# Reshaping a minibinder for a WG repeat-containing protein

## The starting design

The starting design is an 84-residue helical minibinder directed at a WG repeat-containing protein from Advenella mimigardefordensis. The target sequence may represent a single domain.

Target sequence: MNNFKSIVALTLLLSVAHPVWAKSDGGDGPRLVRDNEGWVYVDRDNRPVLRPYIFDNGPDYFEEGLARFVENGKMGFHDKALNIIIPAKYDFVYPFENGIASAGTRCRTQKHGEHSSVFCEKWENVHKPKESGRPG

Starting binder sequence: GRRYLKPYVPEIFRRVVPRIEDVEDEEERMEIIDETIEEFAREKGLEGLSSNDREYLFQLIQWKLHRYKLGNPDESLQEILARP

The two are predicted to dock like this:
């Protein structure tokens, strides 16, 4: 008898479609807000800083201290302080694992039912930059 | 988010790799991945996974599979699966 249902109800935390303007919740640091184009990090003056790559219906997860972002249709990586670590020059990037990320050029998206996959003409390995000698 | 599903990815991936090893058609490979996720969900009593839950798992499997394909093509499956 194997009627184990380990269904964990996922709480939909944010299904709100309306723009939300961040106000001083974390002091002077960058804030994640929603504007007419989607999620965006803004500075204290509400100026856009960068747009995270959207994964799992929200801003990308940090993997090894880096998360993906999009700028002018290209992808790169930023750190938790929103410093750009890998410039936005690739058509698609996978997250970092063991210090390496795969970066694609001339990519297309192919749909299969509810899923999509990215196919690129060229892939290369991107290594995390050395951190020594950098401001903090 | 769906990050709580991430711990299932290694076992799903372990099941996927031998099923797609000799499959060159990308559409067929995607079907096999999707079938494997569904089979795993039934076996573990996770039949209530939403389409978004399955998409999350699918994308993480695609990420691992891509890393596997960029590895040394002469490496055995066991050598690749032993990597952290």
């Amino acid at each position: 008898m194997n009627n184990f249902k380990s269904i964990v109800a996922l709480t939909l935390l944010l299904s709100v479609a309306h723009p939300v303007w961040a106000k001083s919740d974390g002091g002077d640091g960058p804030r994640l807000v929603r504007d007419n184009e989607g999620w965006v990090y803004v500075d204290r003056d509400n100026r856009p800083v960068l747009r995270p790559y959207i994964f799992d219906n929200g801003p990308d997860y940090f993997e090894e201290g880096l998360a993906r972002f999009v700028e002018n249709g290209k992808m790169g990586f930023h750190d938790k302080a929103l410093n750009i670590i890998i410039p936005a020059k690739y058509d698609f990037v996978y997250p970092f694992e063991n210090g390496i990320a795969s970066a694609g050029t001339r990519c297309r998206t192919q749909k299969h039912g509810e899923h999509s996959s990215v196919f690129c003409e060229k892939w290369e390995n991107v290594h995390k930059p050395k951190e020594s000698g950098r401001p903090g | 988010g769906r990050r709580y599903l991430k711990p299932y990815v290694p076992e799903i991936f372990r099941r996927v790799v031998p099923r797609i090893e000799d499959v060159e058609d990308e559409e067929e490979r995607m079907e096999i991945i999707d079938e494997t996720i569904e089979e795993f969900a039934r076996e573990k009593g996770l039949e209530g996974l939403s389409s978004n839950d399955r998409e999350y798992l699918f994308q993480l499997i695609q990420w691992k599979l891509h890393r596997y394909k960029l590895g040394n093509p002469d490496e055995s499956l066991q050598e690749i699966l032993a990597r952290p």

All structures and outcomes here are computed rather than measured, so experiments could tell a different story.

The binder's helix 3 makes most of the contacts. Its Y56, Q59 and L60 gather around target F55, its W63 rests against target E63, Y94 and P95, and its H66 meets target Y94, S102 and W123. Helix 2 lies against a strand region bearing target Q110, H112 and H115, and that last histidine hydrogen-bonds to both binder D34 and binder E55. Near the binder's N-terminus, R2 forms a salt bridge with target D56, while R3 and K6 pair with target E63.

Substitutions always refer to the binder. Each variant is built on the best design so far, called the incumbent, and compared with it.

## Helix 3 and its neighbours

Variant 1 combines N52D and Q62A, and predicted affinity is essentially unchanged. Binder N52 only grazes target N57, whereas the aspartate hydrogen-bonds to it. Alanine at position 62 gives up the hydrogen bond to target S117 and merely brushes target Y94. A gain and a loss may be cancelling, or both may be minor. The starting design remains the incumbent.

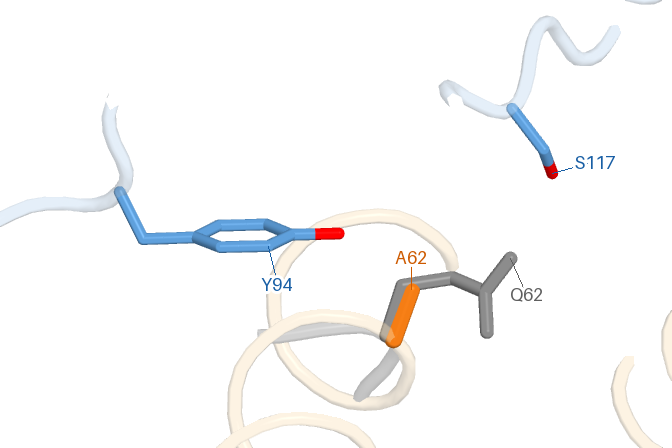
Q62A is shown near target Y94 and S117, with the old side chain gray, the new one orange and target residues blue. Here and below, any dashes link polar atoms that lie close in one sampled model; the description keeps to bonds found in a majority of the models.

Variant 2 introduces E47D and G48F, with no appreciable effect on the modelled interface. Both positions lie in the loop before helix 3, and neither has a lasting contact with the target before or after. Binder M30 picks up packing against target S117, but the new aromatic ring finds no partner. Neither substitution is kept.

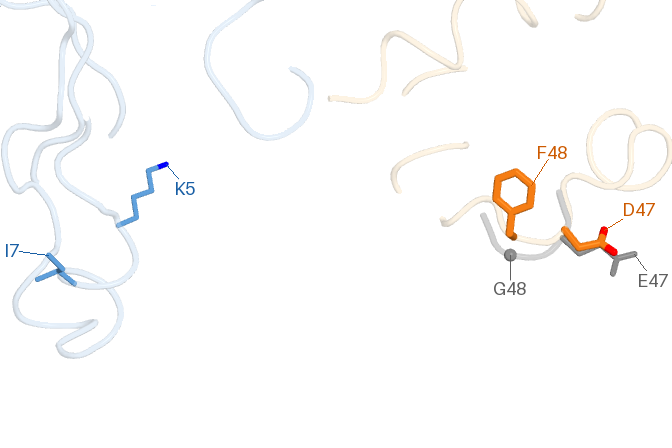
E47D and G48F are shown with target K5 and I7.

With R3L and R67K, variant 3 leaves predicted affinity about where it was. Leucine in helix 1 loses the arginine's packing on target Y61 and its salt bridge to target E63. In helix 3, K67 replaces a hydrogen bond to the backbone of target E97 with a salt bridge to its side chain, while binder K64 loses its own bridge to that residue. Binder E26 gains one with target R108. These charge pairs seem able to rearrange at little net cost, and the incumbent stands.

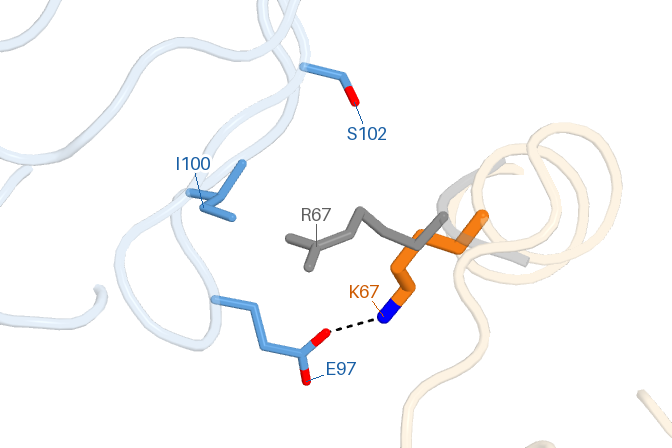
R67K is shown beside target E97, I100 and S102.

Variant 4 carries D34L, G48W and E55F, and the modelled interface deteriorates sharply. The loop tryptophan makes no steady contact. Binder L34 and F55 still pack against target H115, but neither side chain can hydrogen-bond to it as the two carboxylates do. Binder Q59 also loses its bond to the backbone of target S116, and binder K64 and R67 both let go of target E97. A plausible reading is that the histidine needs at least one polar partner, although three simultaneous changes leave the cause open. The variant is discarded.

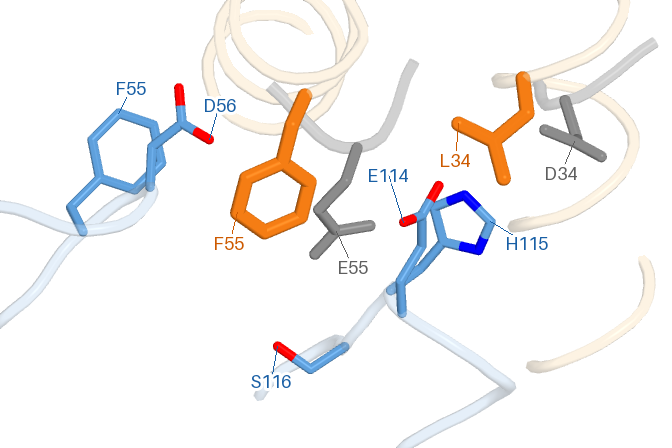
E55F and D34L are shown with target F55, D56, E114, H115 and S116.

For variant 5, the substitutions are E27Q and L70I, and predicted binding holds level. In helix 2, the glutamate's packing against target H112 dwindles to a glancing touch with glutamine. In helix 3, L70 scarcely reaches target S102, and isoleucine has no steady contact at all. The contacts given up appear to contribute little, and the incumbent is retained.

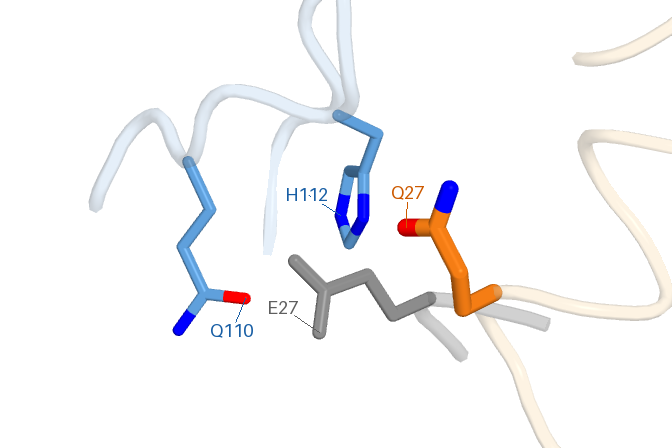
E27Q is shown next to target Q110 and H112.

## The surfaces around target I100, H115 and W123

Variant 6 pairs N52D with R67M, and predicted affinity increases. Binder D52 again hydrogen-bonds to target N57. Methionine at position 67 gives up the arginine's bond to the backbone of target E97 and packs on target I100, a natural match for a flexible nonpolar chain. Since N52D brings no net gain in variant 1, it is tempting to credit the methionine, but Q62A could have masked a benefit there. Both substitutions enter the new incumbent.

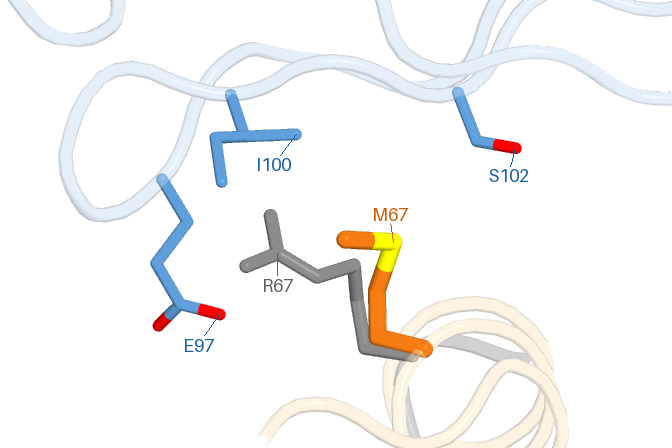
R67M is shown with target E97, I100 and S102.

Variant 7 makes the substitutions E55D and L70M, and the modelled interface improves. The shorter aspartate preserves both the hydrogen bond and the packing with target H115. Binder L70 only skims target S102 and N125, while the longer methionine packs against target W123, and thioethers generally sit well against aromatic rings. In the following loop, binder N72 gains a hydrogen bond to target N125, and binder D74 settles against target E97 despite their like charges. The added contact at this end may explain the gain, though neither substitution is tested alone. Both are carried forward.

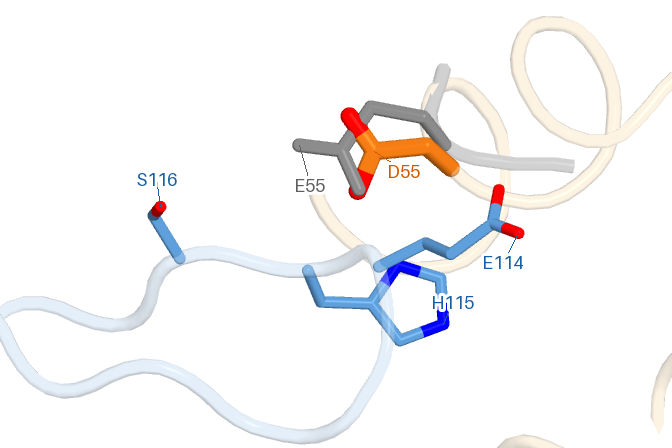
E55D is shown beside target E114, H115 and S116.

In variant 8, E26L and R54A make no meaningful difference to predicted affinity. Leucine in helix 2 packs on target F119 just as the glutamate does, so a more hydrophobic side chain brings no evident advantage there. Position 54, in helix 3, is barely in reach of target H115 as either arginine or alanine. The incumbent stays.

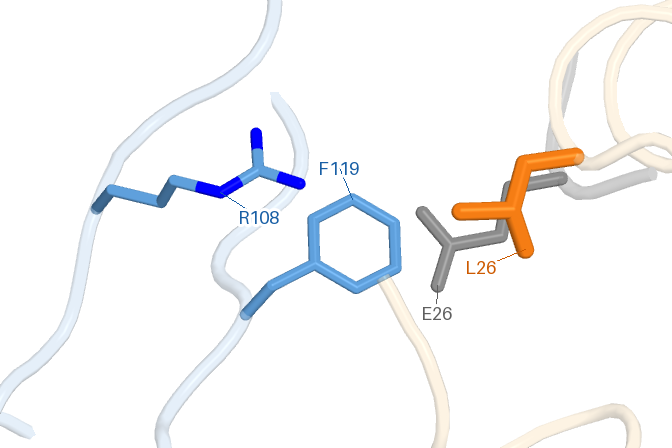
E26L is shown with target R108 and F119.

Variant 9, with G1A and K64P, is predicted to diminish binding severely. Binder G1 lightly touches target D56 and Y61, and alanine has no steady contact. Proline removes the salt bridge from position 64 to target E97, but variant 3 loses that bridge without a net penalty. The likelier problem is the backbone, because proline lacks an amide hydrogen and tends to distort a helix. Consistent with this, neighbouring binder Q62 loses its bond to target S117 and binder W63 leaves target P95. Binder R2 also loses its backbone hydrogen bond with target D56. Both substitutions are dropped.

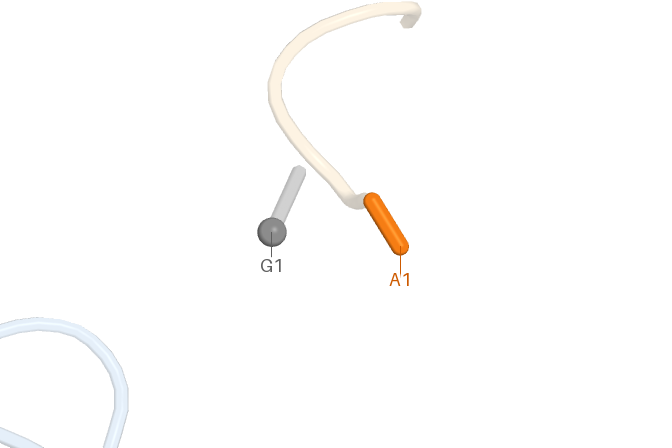
G1A is shown with the old binder laid onto the new pose, and no target residue is near enough to be drawn.

Variant 10 brings in F58Y and D74S, and the modelled interface is neither better nor worse. The tyrosine, in helix 3, keeps the ring's packing on target H115 and adds a hydrogen bond to target S117. Serine replaces the like-charge encounter with target E97 by a hydrogen bond. Both changes look chemically favorable, but binder E27 loses a hydrogen bond to target H112, and the contacts do not clearly explain the lack of gain. Neither is adopted.

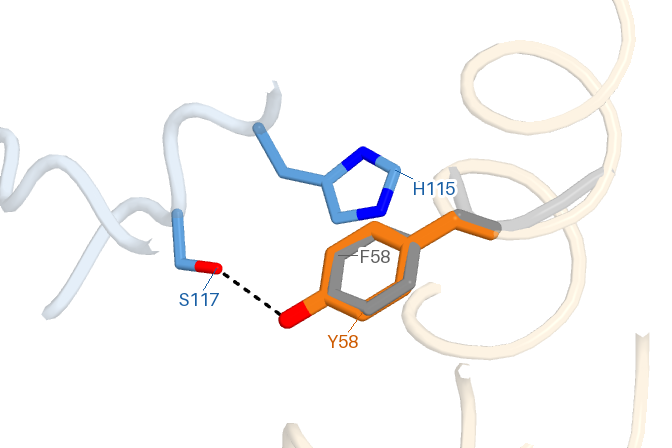
F58Y is shown next to target H115 and S117.

## The patch around target Y94

Variant 11 combines D55E and H66R, and predicted affinity stays much the same. Restoring glutamate at position 55 maintains the interactions with target H115. Arginine at position 66 loses the histidine's hydrogen bond to target S102 but packs against that serine and against target Y94 and W123, aromatic neighbours that can suit a guanidinium group. Binder W63 gains a bond to the backbone of target P95, and binder M70 gains packing on target E124 and N125. The incumbent is unchanged.

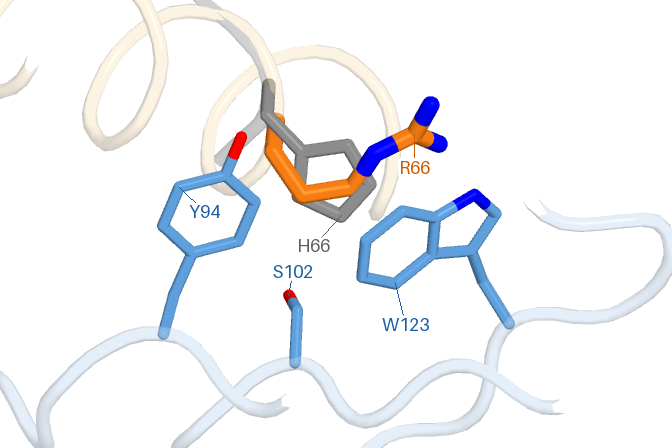
H66R is shown among target Y94, S102 and W123.

Variant 12 combines D55E and H66F, and predicted affinity falls steeply. It differs from variant 11 only at position 66, so the gap between them belongs to phenylalanine. The ring packs on the same three target residues as arginine, and both lack the bond to target S102, so that loss alone cannot be the explanation. Binder E55 keeps its hydrogen bond but stops packing on target H115, and binder N72 loses its bond to target N125. Perhaps a rigid, wholly nonpolar ring fits poorly beside the serine and shifts the helix. The incumbent keeps H66.

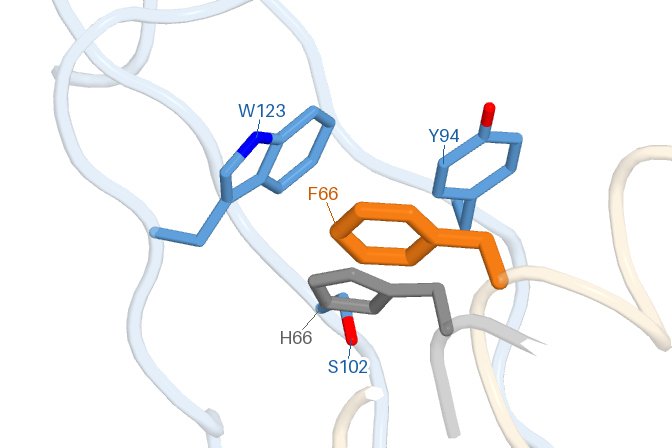
H66F is shown among target Y94, S102 and W123.

Under G1N, W63V and M67R, the substitutions of variant 13, the modelled interface deteriorates markedly. Binder N1 only brushes target Y61. Valine still touches target Y94 and P95, but it is far smaller than tryptophan and no longer packs on target E97. Binder R67 trades the methionine's packing on target I100 for backbone hydrogen bonds to target E97 and I100, plus packing and a salt bridge with E97. Binder L60 meanwhile loses contact with target F55. Losing the large central ring is a likely cause, but reversing R67M may contribute too. None of the three is kept.

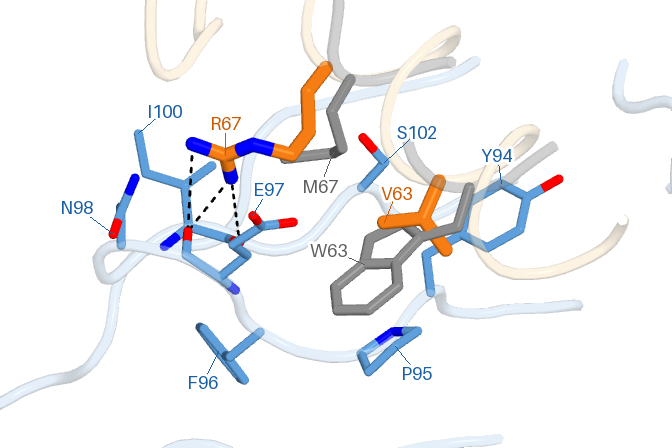
W63V and M67R are shown with target Y94, P95, F96, E97, N98, I100 and S102.

Variant 14 contains R2K and W63Y, and predicted affinity decreases greatly. Lysine retains the packing and backbone hydrogen bond with target D56 but loses the salt bridge, along with a backbone bond to target Y61. Tyrosine stays on target Y94 and P95, and hydrogen-bonds to target E97 instead of packing against it. Both replacements of W63 thus accompany large predicted losses, which suggests that the broad indole ring matters, although neither variant isolates it. The incumbent stands.

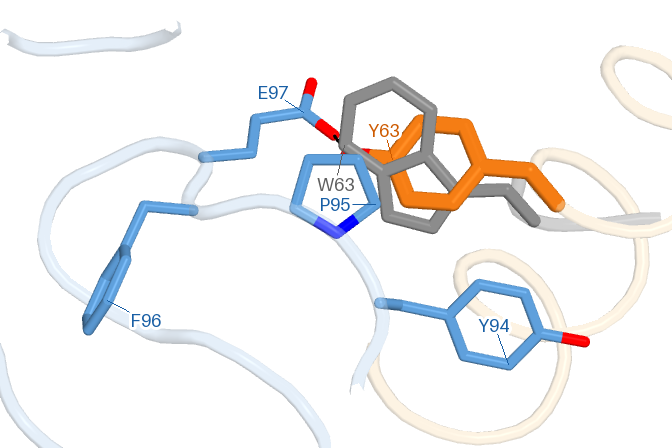
W63Y is shown beside target Y94, P95, F96 and E97.

## The rim of the interface

Variant 15 applies D34T and N72Y, with little change in predicted binding. Threonine packs on target H115 without the aspartate's hydrogen bond. Unlike in variant 4, position 55 still carries a carboxylate, so one such partner may suffice. In the loop after helix 3, tyrosine keeps the packing on target I100 but gives up the bond to target N125. Neither substitution is taken forward.

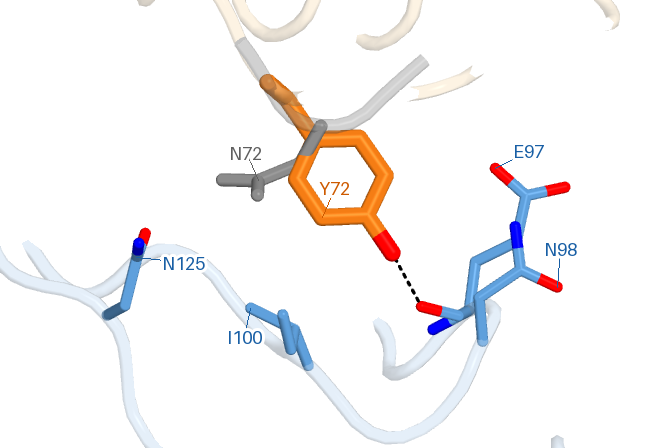
N72Y is shown with target E97, N98, I100 and N125.

Variant 16 joins K6F, S51L and Q62E, and the modelled interface comes out on a par with the incumbent's. Phenylalanine abandons the salt bridge to target E63 and finds no new contact. Leucine, early in helix 3, swaps a hydrogen bond to target E114 for packing. Binder E62 maintains the bond to target S117 and also packs on it. Elsewhere, binder E27 loses its hold on target H112, while binder M30 gains packing on target H115 and S117. These exchanges appear to balance, and none is kept.

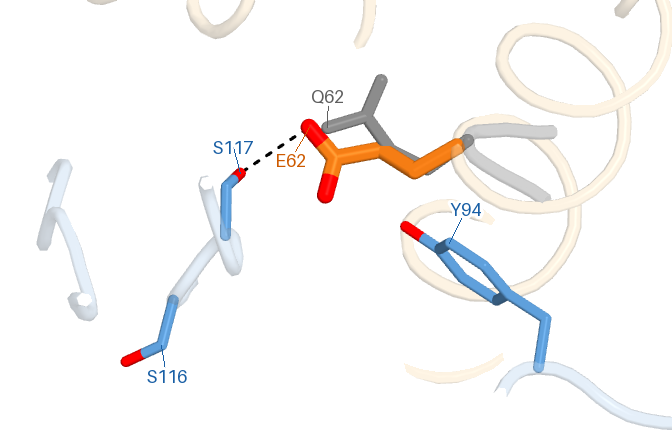
Q62E is shown near target Y94, S116 and S117.

Variant 17 introduces G1R, E27I and N72I, and it is predicted to boost binding. Where glycine scarcely meets the target, arginine hydrogen-bonds to the backbone of target F55 and P59, packs on target G58 and Y61, and also hydrogen-bonds to Y61. Its long chain and several donors suit a loop with available backbone carbonyls. Binder I27 exchanges a hydrogen bond to target H112 for packing that spans target Q110 and H112. Binder I72 likewise gives up a bond to target N125 and packs on both target I100 and N125. Binder M30 also gains packing on target H115, S116 and S117. The arginine's change is the most conspicuous, but the credit belongs to the set, and all three pass into the new incumbent.

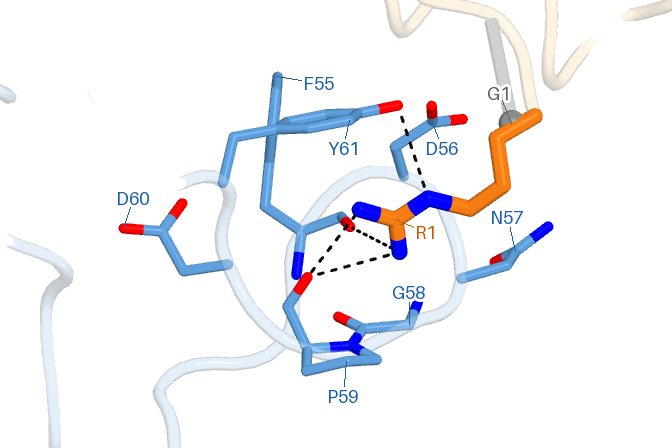
G1R is shown along the target loop from F55 to Y61.

With R2F, F58Y and I72A, variant 18 leaves predicted affinity roughly steady. Phenylalanine at position 2 loses every contact with target D56, but binder R3 switches from target E63 and Y61 to form a salt bridge with D56. That substitute, together with binder R1, may cushion the loss. Binder Y58 again adds a hydrogen bond to target S117, while alanine at position 72 loses the packing on target I100 and N125. The incumbent is retained.

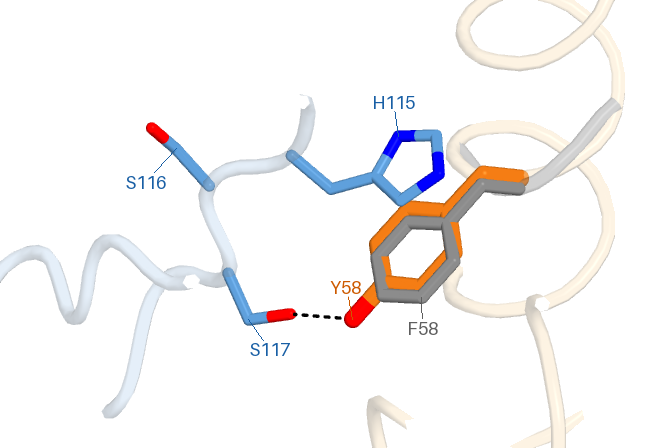
F58Y is shown with target H115, S116 and S117.

## What the target asks of a binder

The best design overall is variant 17, which carries G1R, E27I, N52D, E55D, R67M, L70M and N72I. Its predicted affinity rises far above that of the starting design, and its interface is modelled with confidence.

Final binder sequence: RRRYLKPYVPEIFRRVVPRIEDVEDEIERMEIIDETIEEFAREKGLEGLSSDDRDYLFQLIQWKLHMYKMGIPDESLQEILARP

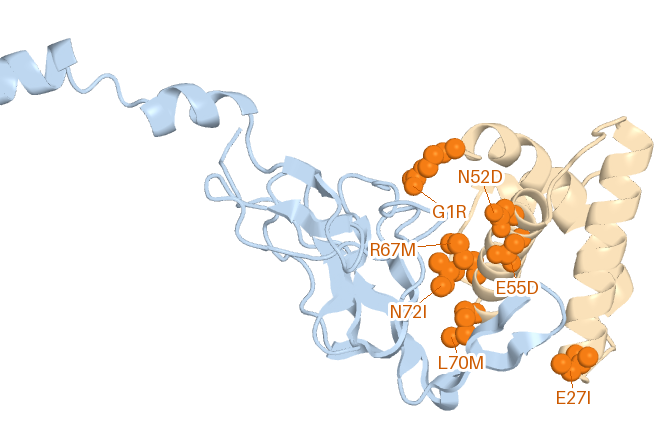
The whole final complex is shown with the target pale blue, the binder pale orange and side chains that differ from the start as orange spheres.

The predictions favor an unbroken helix 3 as the core of the interface. Binder W63 covers target Y94, P95 and E97, and histidine at position 66 meets target Y94, S102 and W123, with arginine tolerated in its place. Binder Y56, Q59 and L60 surround target F55, though their importance is untested. Target H115 appears to want at least one carboxylate partner, supplied from binder positions 34 and 55.

At the rim, the predictions favor arginine at position 1, with a basic neighbour to pair with target D56, and aspartate at position 52 facing target N57. They also favor nonpolar side chains at binder position 27, against target Q110 and H112, and at positions 67, 70 and 72, toward target I100, W123 and N125. All of these substitutions arrive in combination, and M67 and M70 are not among the steady contacts in the final model, so their individual roles remain uncertain.

The predictions count against phenylalanine at binder position 66 and, with less certainty about the individual cause, against proline within helix 3, smaller replacements for W63, and making both partners of target H115 hydrophobic at once.